Nanobody design against a phosphoribulokinase/uridine kinase domain protein

Target, from the Bacteroidota/Chlorobiota group: MIIGIGGVSTAGKSSLAFQLRKHFSPKAKVKILCQDDFILPESEIPRIKKHIDWECPDSIDHDMYFQALQRERKVNEIIISEGLFAFNDERVGSLYDKRIFLMIERETFWKRKLADLRWGKEPEWYIEHIWNNYLKFGKIASERENVLRLHSDSKVDLEKVLEYLL

Starting nanobody: QVQLQESGGGLVQAGGSLRLSCAASGNIFDGYSMGWYRQAPGKEREFVAGIFSSDVIRYADSVKGRFTISRDNAKNTVYLQMNSLKPEDTAVYYCAVLPRGGYFSRKPFLYWGQGTQVTVSS

Folding the sequences together gives this model.
Amino acid sequence: MIIGIGGVSTAGKSSLAFQLRKHFSPKAKVKILCQDDFILPESEIPRIKKHIDWECPDSIDHDMYFQALQRERKVNEIIISEGLFAFNDERVGSLYDKRIFLMIERETFWKRKLADLRWGKEPEWYIEHIWNNYLKFGKIASERENVLRLHSDSKVDLEKVLEYLL
Amino acid sequence: QVQLQESGGGLVQAGGSLRLSCAASGNIFDGYSMGWYRQAPGKEREFVAGIFSSDVIRYADSVKGRFTISRDNAKNTVYLQMNSLKPEDTAVYYCAVLPRGGYFSRKPFLYWGQGTQVTVSS
Repeated sequence: MIIGIGGVSTAGKSSLAFQLRKHFSPKAKVKILCQDDFILPESEIPRIKKHIDWECPDSIDHDMYFQALQRERKVNEIIISEGLFAFNDERVGSLYDKRIFLMIERETFWKRKLADLRWGKEPEWYIEHIWNNYLKFGKIASERENVLRLHSDSKVDLEKVLEYLL
Repeated sequence: QVQLQESGGGLVQAGGSLRLSCAASGNIFDGYSMGWYRQAPGKEREFVAGIFSSDVIRYADSVKGRFTISRDNAKNTVYLQMNSLKPEDTAVYYCAVLPRGGYFSRKPFLYWGQGTQVTVSS
């Protein structure tokens, strides 16, 4: 089973992925693929205002990501794919058996992003750019079936997620 | 936080080999990436090799084909096998942990070890 988890930065994708692995292990072999590990070399990533555009679809090596999903499917029972652009590439998206989309309000995104100093203090224009790229490229179509859509401004209900995954 | 302990440095002749180890202690989650940086005297610290949480491996061009990074997740330990060593490889080698969702070139907040000296004589 391959589970896709999408949502903007700070929506709680990685936290949910770890909770799901904790729940299914040790009973099943579980692998988490973090899409951010598949970012292209810096010289190949687009730029915006002389800043590297880390959070755009063209920053991701989608071919490597697709191939990794296919390899891990052969040796794992559950694969959790999580990323800002987890649903952007159609070929990658076709591999998902289940789809989870985490939604947060813009105000929650800004609050969490301003508190997130892992990358230093990012310029406010770049934080807004991340939100705009999310709106343009990171969302899943509202009419798409077989998607669990959750608000993650507060704690995600893991039991609801587990019921969907049955 | 994370604590890192490097070992395996030393003096070696050109063409020789060394294996560096970095044991991570504290609560290292499966989502962390680990790697190696080095700093020669009078130079800036530079990336050498990294292994991401998804097992993606990256090398600096200067070490490709000579160095191999590997990881033992059960021991929270990363290894750097250094073959065909050159005098230019002389540096203090630092183990680093990349926070979740990071990339080594993205100016991350890294946890650093104290470093281990590697000296390659001609």

The site includes target F18 and R21 on a helix, K31 to C34 on a strand, D36 to E42, W54 and E55, and a loop from L117 to E122. Initially, the nanobody's CDR1 reaches R21, CDR2 gathers around D37, and CDR3 spans F18, W54 and the loop.

All structures and effects here come from computational prediction, with nothing measured. Numbering runs sequentially along each chain, without an antibody scheme. Every mutation is in the nanobody, and each variant is built on and compared with the current lead, initially the starting sequence.

1. What does S54Y/G101K do? Result: The pair is predicted to be strongly deleterious. In the current lead, S54 of CDR2 hydrogen-bonds to target D37 and the backbone of C34, while G101 of CDR3 lies lightly against target C34, D36 and W119. The variant has no reliable binding pose. Both replacements are much larger, so crowding at either position is plausible.

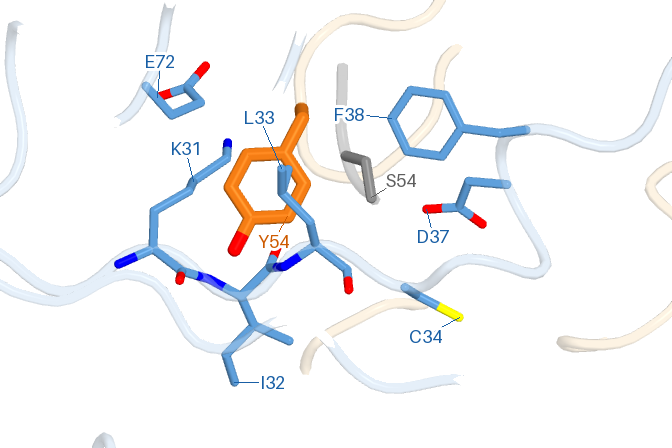
S54Y overlaid on the earlier pose near target C34, D37 and F38, with the old side chain gray, the new one orange and target residues blue. Only one of the repeated predictions is pictured each time, with dashes for its possible hydrogen bonds; the text goes by what most predictions agree on, which may be fewer bonds.

2. How does D55A/P108I fare? Result: A strongly deleterious effect is predicted. Alanine cannot keep the salt bridge from D55 in CDR2 to target K31, and isoleucine replaces a CDR3 proline resting on target W119. The complex cannot be modelled with confidence, leaving it unclear which change matters more.

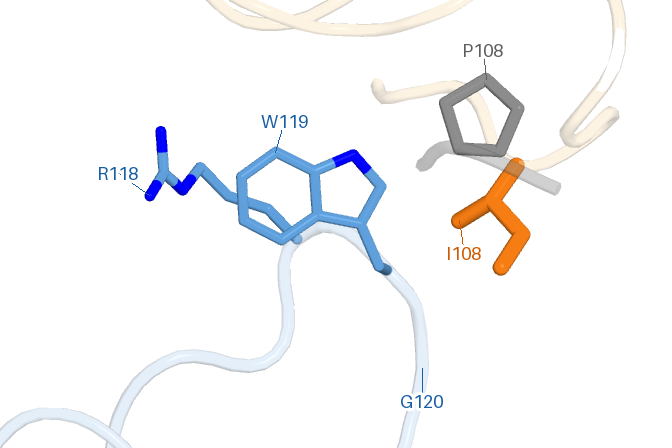
P108I beside target R118, W119 and G120.

3. What follows from Y103L/R106S? Result: This variant is predicted to be deleterious. Both original CDR3 residues lie against target W54, and R106 also touches W119 and forms salt bridges with E55 and E122. Neither replacement keeps a consistent contact. Small gains elsewhere, including nanobody L110 against target R118, apparently do not compensate.

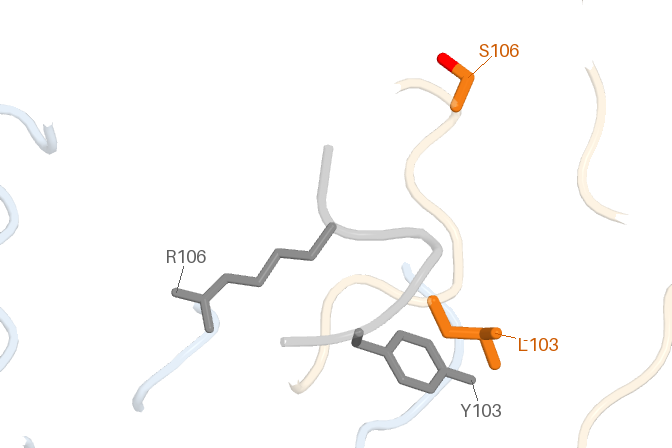
Y103L and R106S, with the old binder overlaid on the new pose and no target residue near enough to draw.

4. What is the effect of V56I/F109Y? Result: It is predicted to be neutral, and the current lead stays. In CDR2, I56 keeps valine's contact with target F38 and adds M64. In CDR3, Y109 loses phenylalanine's contact with target L117 but preserves the backbone hydrogen bond to R118. These conservative changes seem tolerated together.

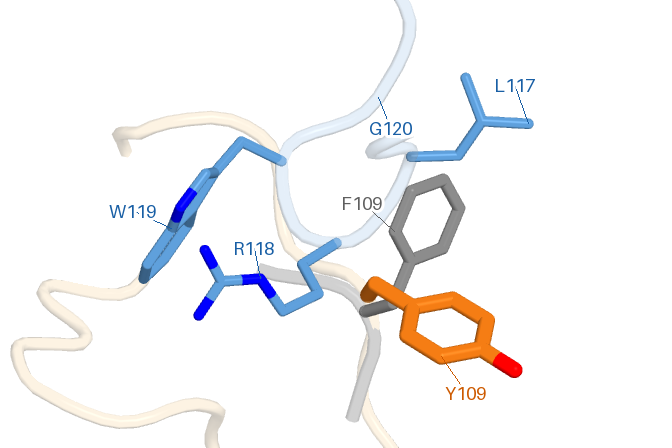
F109Y beside the target loop from L117 to G120.

5. What happens with G31I/S54F/R100H/R106V? Result: The combination is predicted to be strongly deleterious, and it yields no dependable pose. It enlarges a CDR1 glycine near target F18, removes the S54 hydroxyl, and replaces two CDR3 arginines, one against target S14 and F18, the other paired with E55 and E122. A ring at position 54 is again suspect, but is only one of four candidates.

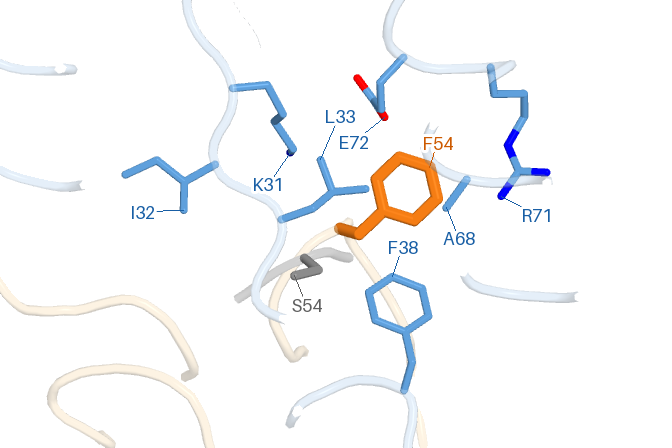
S54F among target K31, L33, F38 and E72.

6. How does D30E/S105D/R106T/P108G compare? Result: The prediction is deleterious. E30 lengthens the CDR1 acid that pairs with target R21. In CDR3, D105 adds negative charge near target E42, T106 gives up arginine's salt bridges, and G108 removes the ring lying on target W119. Repulsion or a looser loop could contribute, though the pose is too uncertain to tell.

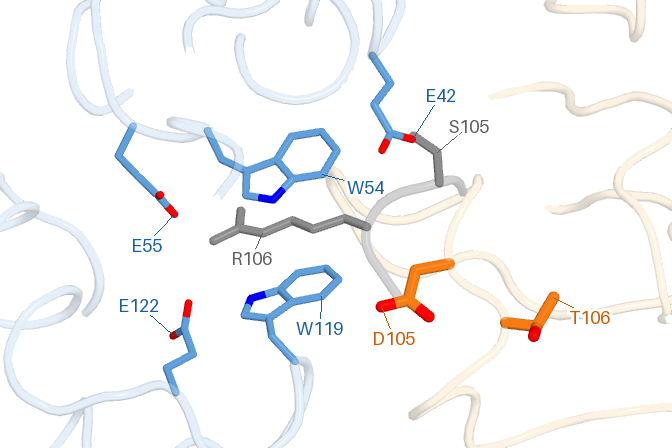
S105D and R106T overlaid on the earlier pose near target E42, W54, E55 and E122.

7. What does Y103T/P108K do? Result: These mutations are predicted to be deleterious together. They replace the CDR3 rings that meet target W54 and W119, and no trustworthy pose emerges. Threonine offers less surface than tyrosine, while lysine may be unwelcome near the positive target R118.

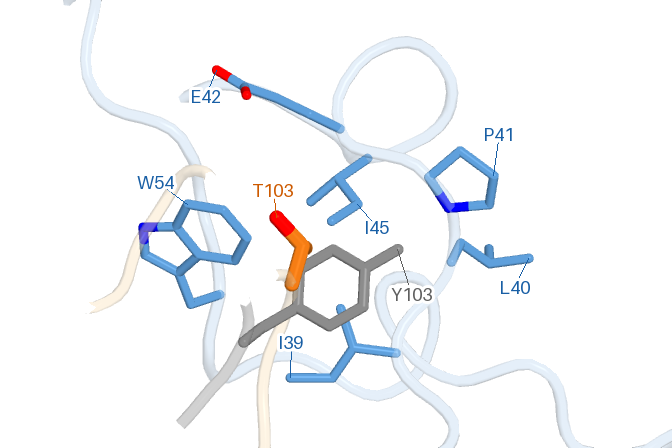
Y103T near target I39, E42 and W54.

8. How does D30E/K107G fare? Result: This pair is predicted to be beneficial and becomes the current lead. K107 only brushes target R118 and W119, whereas G107 makes a backbone hydrogen bond to W119. Nanobody Y103 also gains a hydrogen bond to target D36. E30 merely grazes target R21 in this model, losing aspartate's salt bridge. The contacts suggest that glycine lets CDR3 settle better, but neither mutation is tested alone.

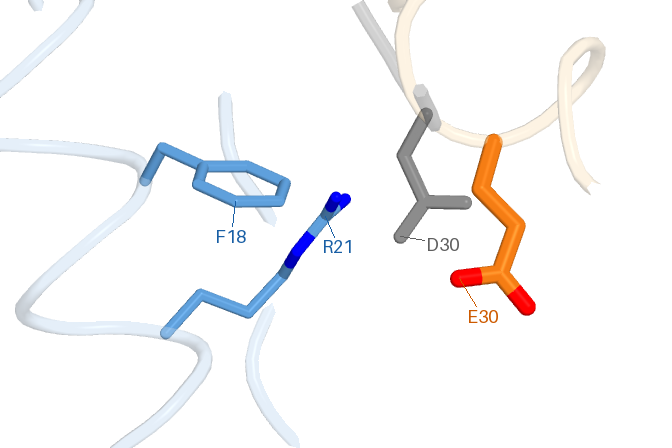
D30E beside target F18 and R21.

9. What follows from V56N/P108M? Result: The variant is predicted to be strongly deleterious, with no credible pose. Polar asparagine replaces the valine against target F38, and flexible methionine replaces the proline against target R118 and W119. Since isoleucine was tolerated at 56, that position may prefer a hydrophobic side chain, although methionine could equally be responsible.

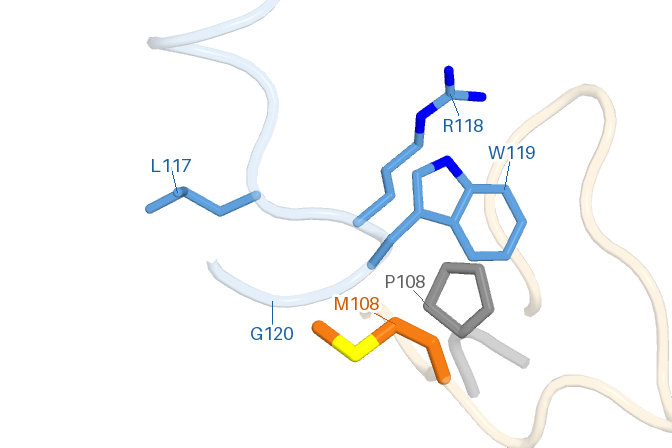
P108M beside target L117, R118 and W119.

10. What is the effect of D55Y/Y103H? Result: A deleterious change is predicted. Y55 still touches target K31 but cannot form a salt bridge. H103 stays against target I39 and W54 while losing tyrosine's hydrogen bond to D36. Nanobody S54 also loses its bond to the target C34 backbone. Keeping contact thus seems a poor substitute for keeping polar partners.

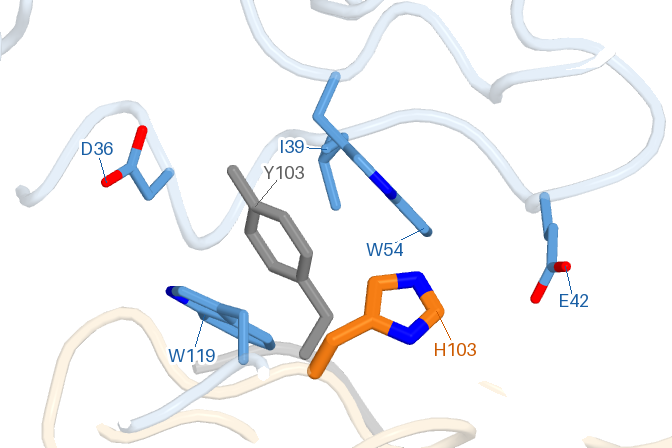
Y103H near target D36, I39 and W54.

11. What happens with F52A/Y103R? Result: The outcome is predicted to be beneficial, and both mutations enter the current lead. In CDR2, A52 still touches target D37, so the ring appears dispensable. R103 trades tyrosine's contacts with target D36 and I39 for W119 and a salt bridge to E55, while retaining W54. It takes over E55 from nanobody R106. Arginine plausibly suits this spot because it can both lie along tryptophan rings and pair with an acid, though alanine may share the credit.

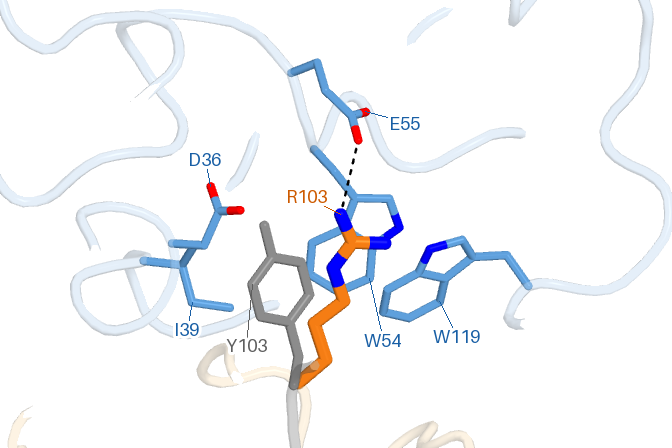
Y103R among target D36, W54, E55 and W119.

12. How does R100K/G102S/R103T/G107S compare? Result: This CDR3 set is predicted to be strongly deleterious. K100 retains target S14 and C34 and adds a salt bridge to E82. However, S102 loses glycine's backbone hydrogen bond to target D36, and T103 loses E55 and W119, which nanobody R106 picks up. Position 107 has no stable contact before or after. The losses at 102 and 103 are the likeliest explanation.

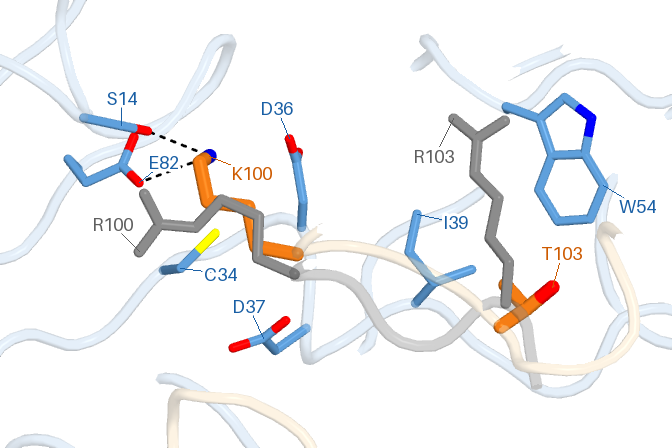
R100K and R103T with target S14, C34, W54 and E82.

13. What does D55P/G102D do? Result: Together they are predicted to be strongly deleterious, and the nanobody has no well-defined placement. Proline removes the salt bridge to target K31 and constrains CDR2. Aspartate puts an acid where glycine's backbone bonds to target D36, next to D37, so both crowding and repulsion are possible.

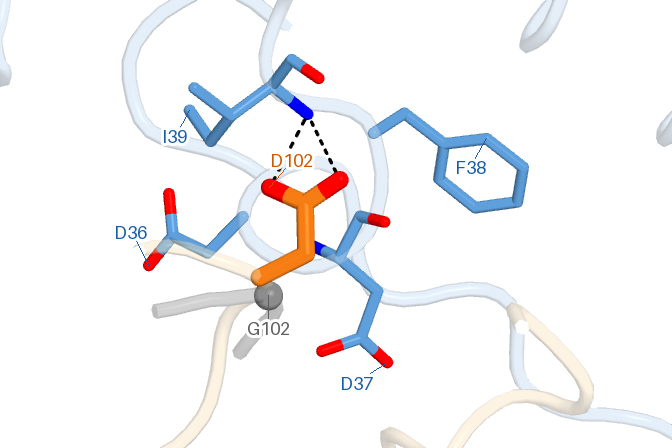
G102D beside target D36, D37, F38 and I39.

14. How does E30R/P99R/R100G/R106Y fare? Result: It is predicted to be deleterious. E30, which forms a salt bridge with target R21 in the current lead, becomes a like-charged neighbor, and R99 in CDR3 similarly faces target R118. G100 loses arginine's contacts with target S14 and C34. Y106 touches target E42, I52 and W54 but gives up a salt bridge to E42. Charge mismatch probably contributes.

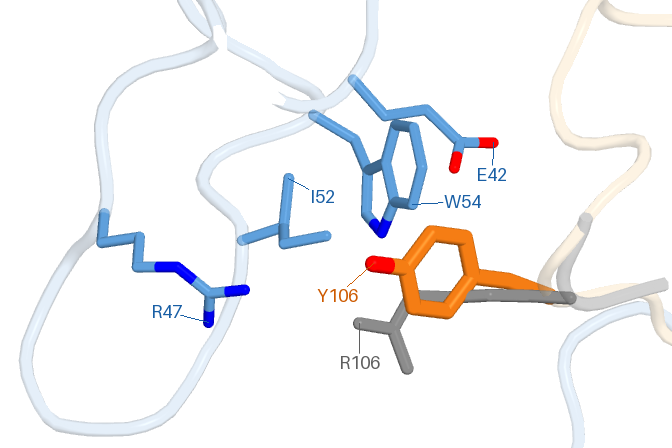
R106Y near target E42, R47, I52 and W54.

15. What follows from S53G/S54G? Result: The double mutation is predicted to be deleterious. Both CDR2 serines hydrogen-bond to target D37, and S54 also bonds to the C34 backbone. The glycines make only faint contact, and the nearby salt bridge from D55 to target K31 disappears. This suggests that the hydroxyls help anchor the loop, and that small size alone is insufficient.

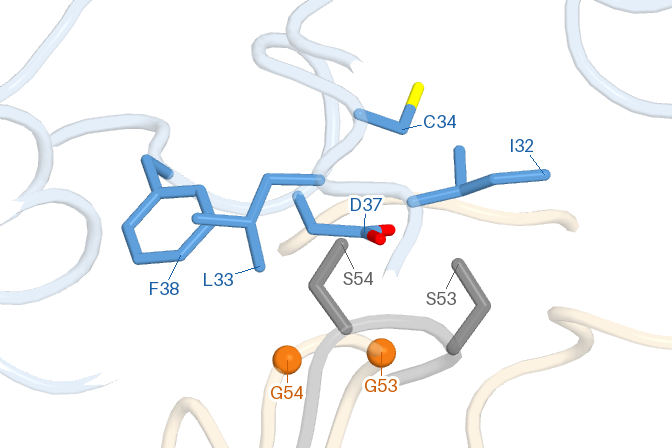
S53G and S54G near target C34, D37 and F38.

16. What is the effect of G31D/M34T/R106E/P108N? Result: The set is predicted to be beneficial, and all four mutations join the current lead. Where glycine barely reached target F18, D31 rests against it and forms a salt bridge with R21. E106 gives up arginine's salt bridge to target E42, but removes a like-charge approach to R47 and hydrogen-bonds to W54. N108 exchanges proline's contact with target W119 for hydrogen bonds to the backbones of L117 and R118. Position 34 in CDR1 has no consistent contact in either form. The new polar pairings may explain the gain, but cannot be weighed separately.

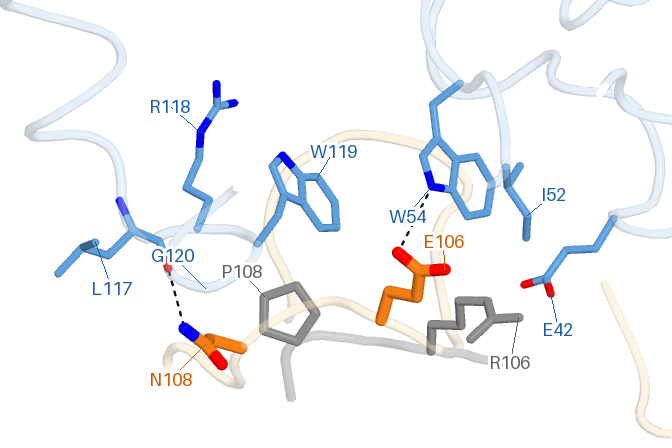
R106E and P108N with target E42, W54, L117 and R118.

17. What happens with D31N/S53N? Result: A strongly deleterious effect is predicted. N31 keeps target F18 but has only a hydrogen bond to R21 in place of the salt bridge. N53 loses serine's hydrogen bond to target D37, and nanobody R100 loses target C34 and a salt bridge to E82. Two modest substitutions thus seem to disturb all three loops.

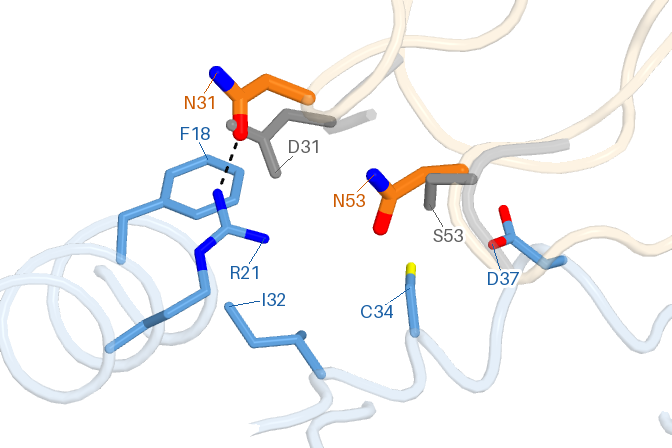
D31N and S53N with target F18, R21, C34 and D37.

The best design overall is variant 16, carrying D30E/G31D/M34T/F52A/Y103R/R106E/K107G/P108N. It is predicted to be a large improvement on the start, with a confidently modelled interface.

Final nanobody: QVQLQESGGGLVQAGGSLRLSCAASGNIFEDYSTGWYRQAPGKEREFVAGIASSDVIRYADSVKGRFTISRDNAKNTVYLQMNSLKPEDTAVYYCAVLPRGGRFSEGNFLYWGQGTQVTVSS

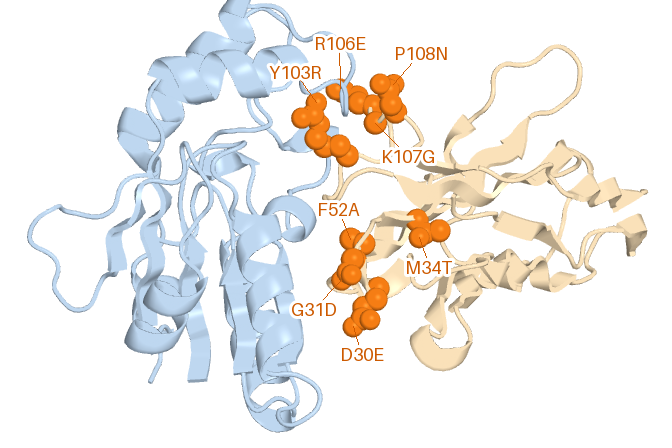
The whole final complex, with the target pale blue, the nanobody pale orange and side chains that differ from the start as orange spheres.

What does this target want from a binder? Because mutations always come in groups, each preference is an inference. In CDR1, the predictions favor acids at 30 and 31 facing target R21. In CDR2, they favor serines at 53 and 54 around target D37, aspartate at 55 for K31, and valine or isoleucine at 56 against F38 and M64. Alanine suffices at 52.

In CDR3, the predictions favor R100 reaching target F18, C34 and E82, glycines at 101 and 102 whose backbones bond to target D37 and D36, and R103 against target W54, W119 and E55. With R103 in place, glutamate at 106 can hydrogen-bond to target W54. Glycine at 107 accompanies an improvement, and asparagine at 108 engages the target's L117 and R118 backbone.

The predictions argue against rings at 54, stripping the serine hydroxyls, losing the acid at 31 or 55, adding side chains at 101 or 102, and placing arginines opposite target R21 or R118. Large hydrophobic residues at 108 also appear only in poorer variants. Overall, they favor matched charges and close hydrogen bonding over added bulk.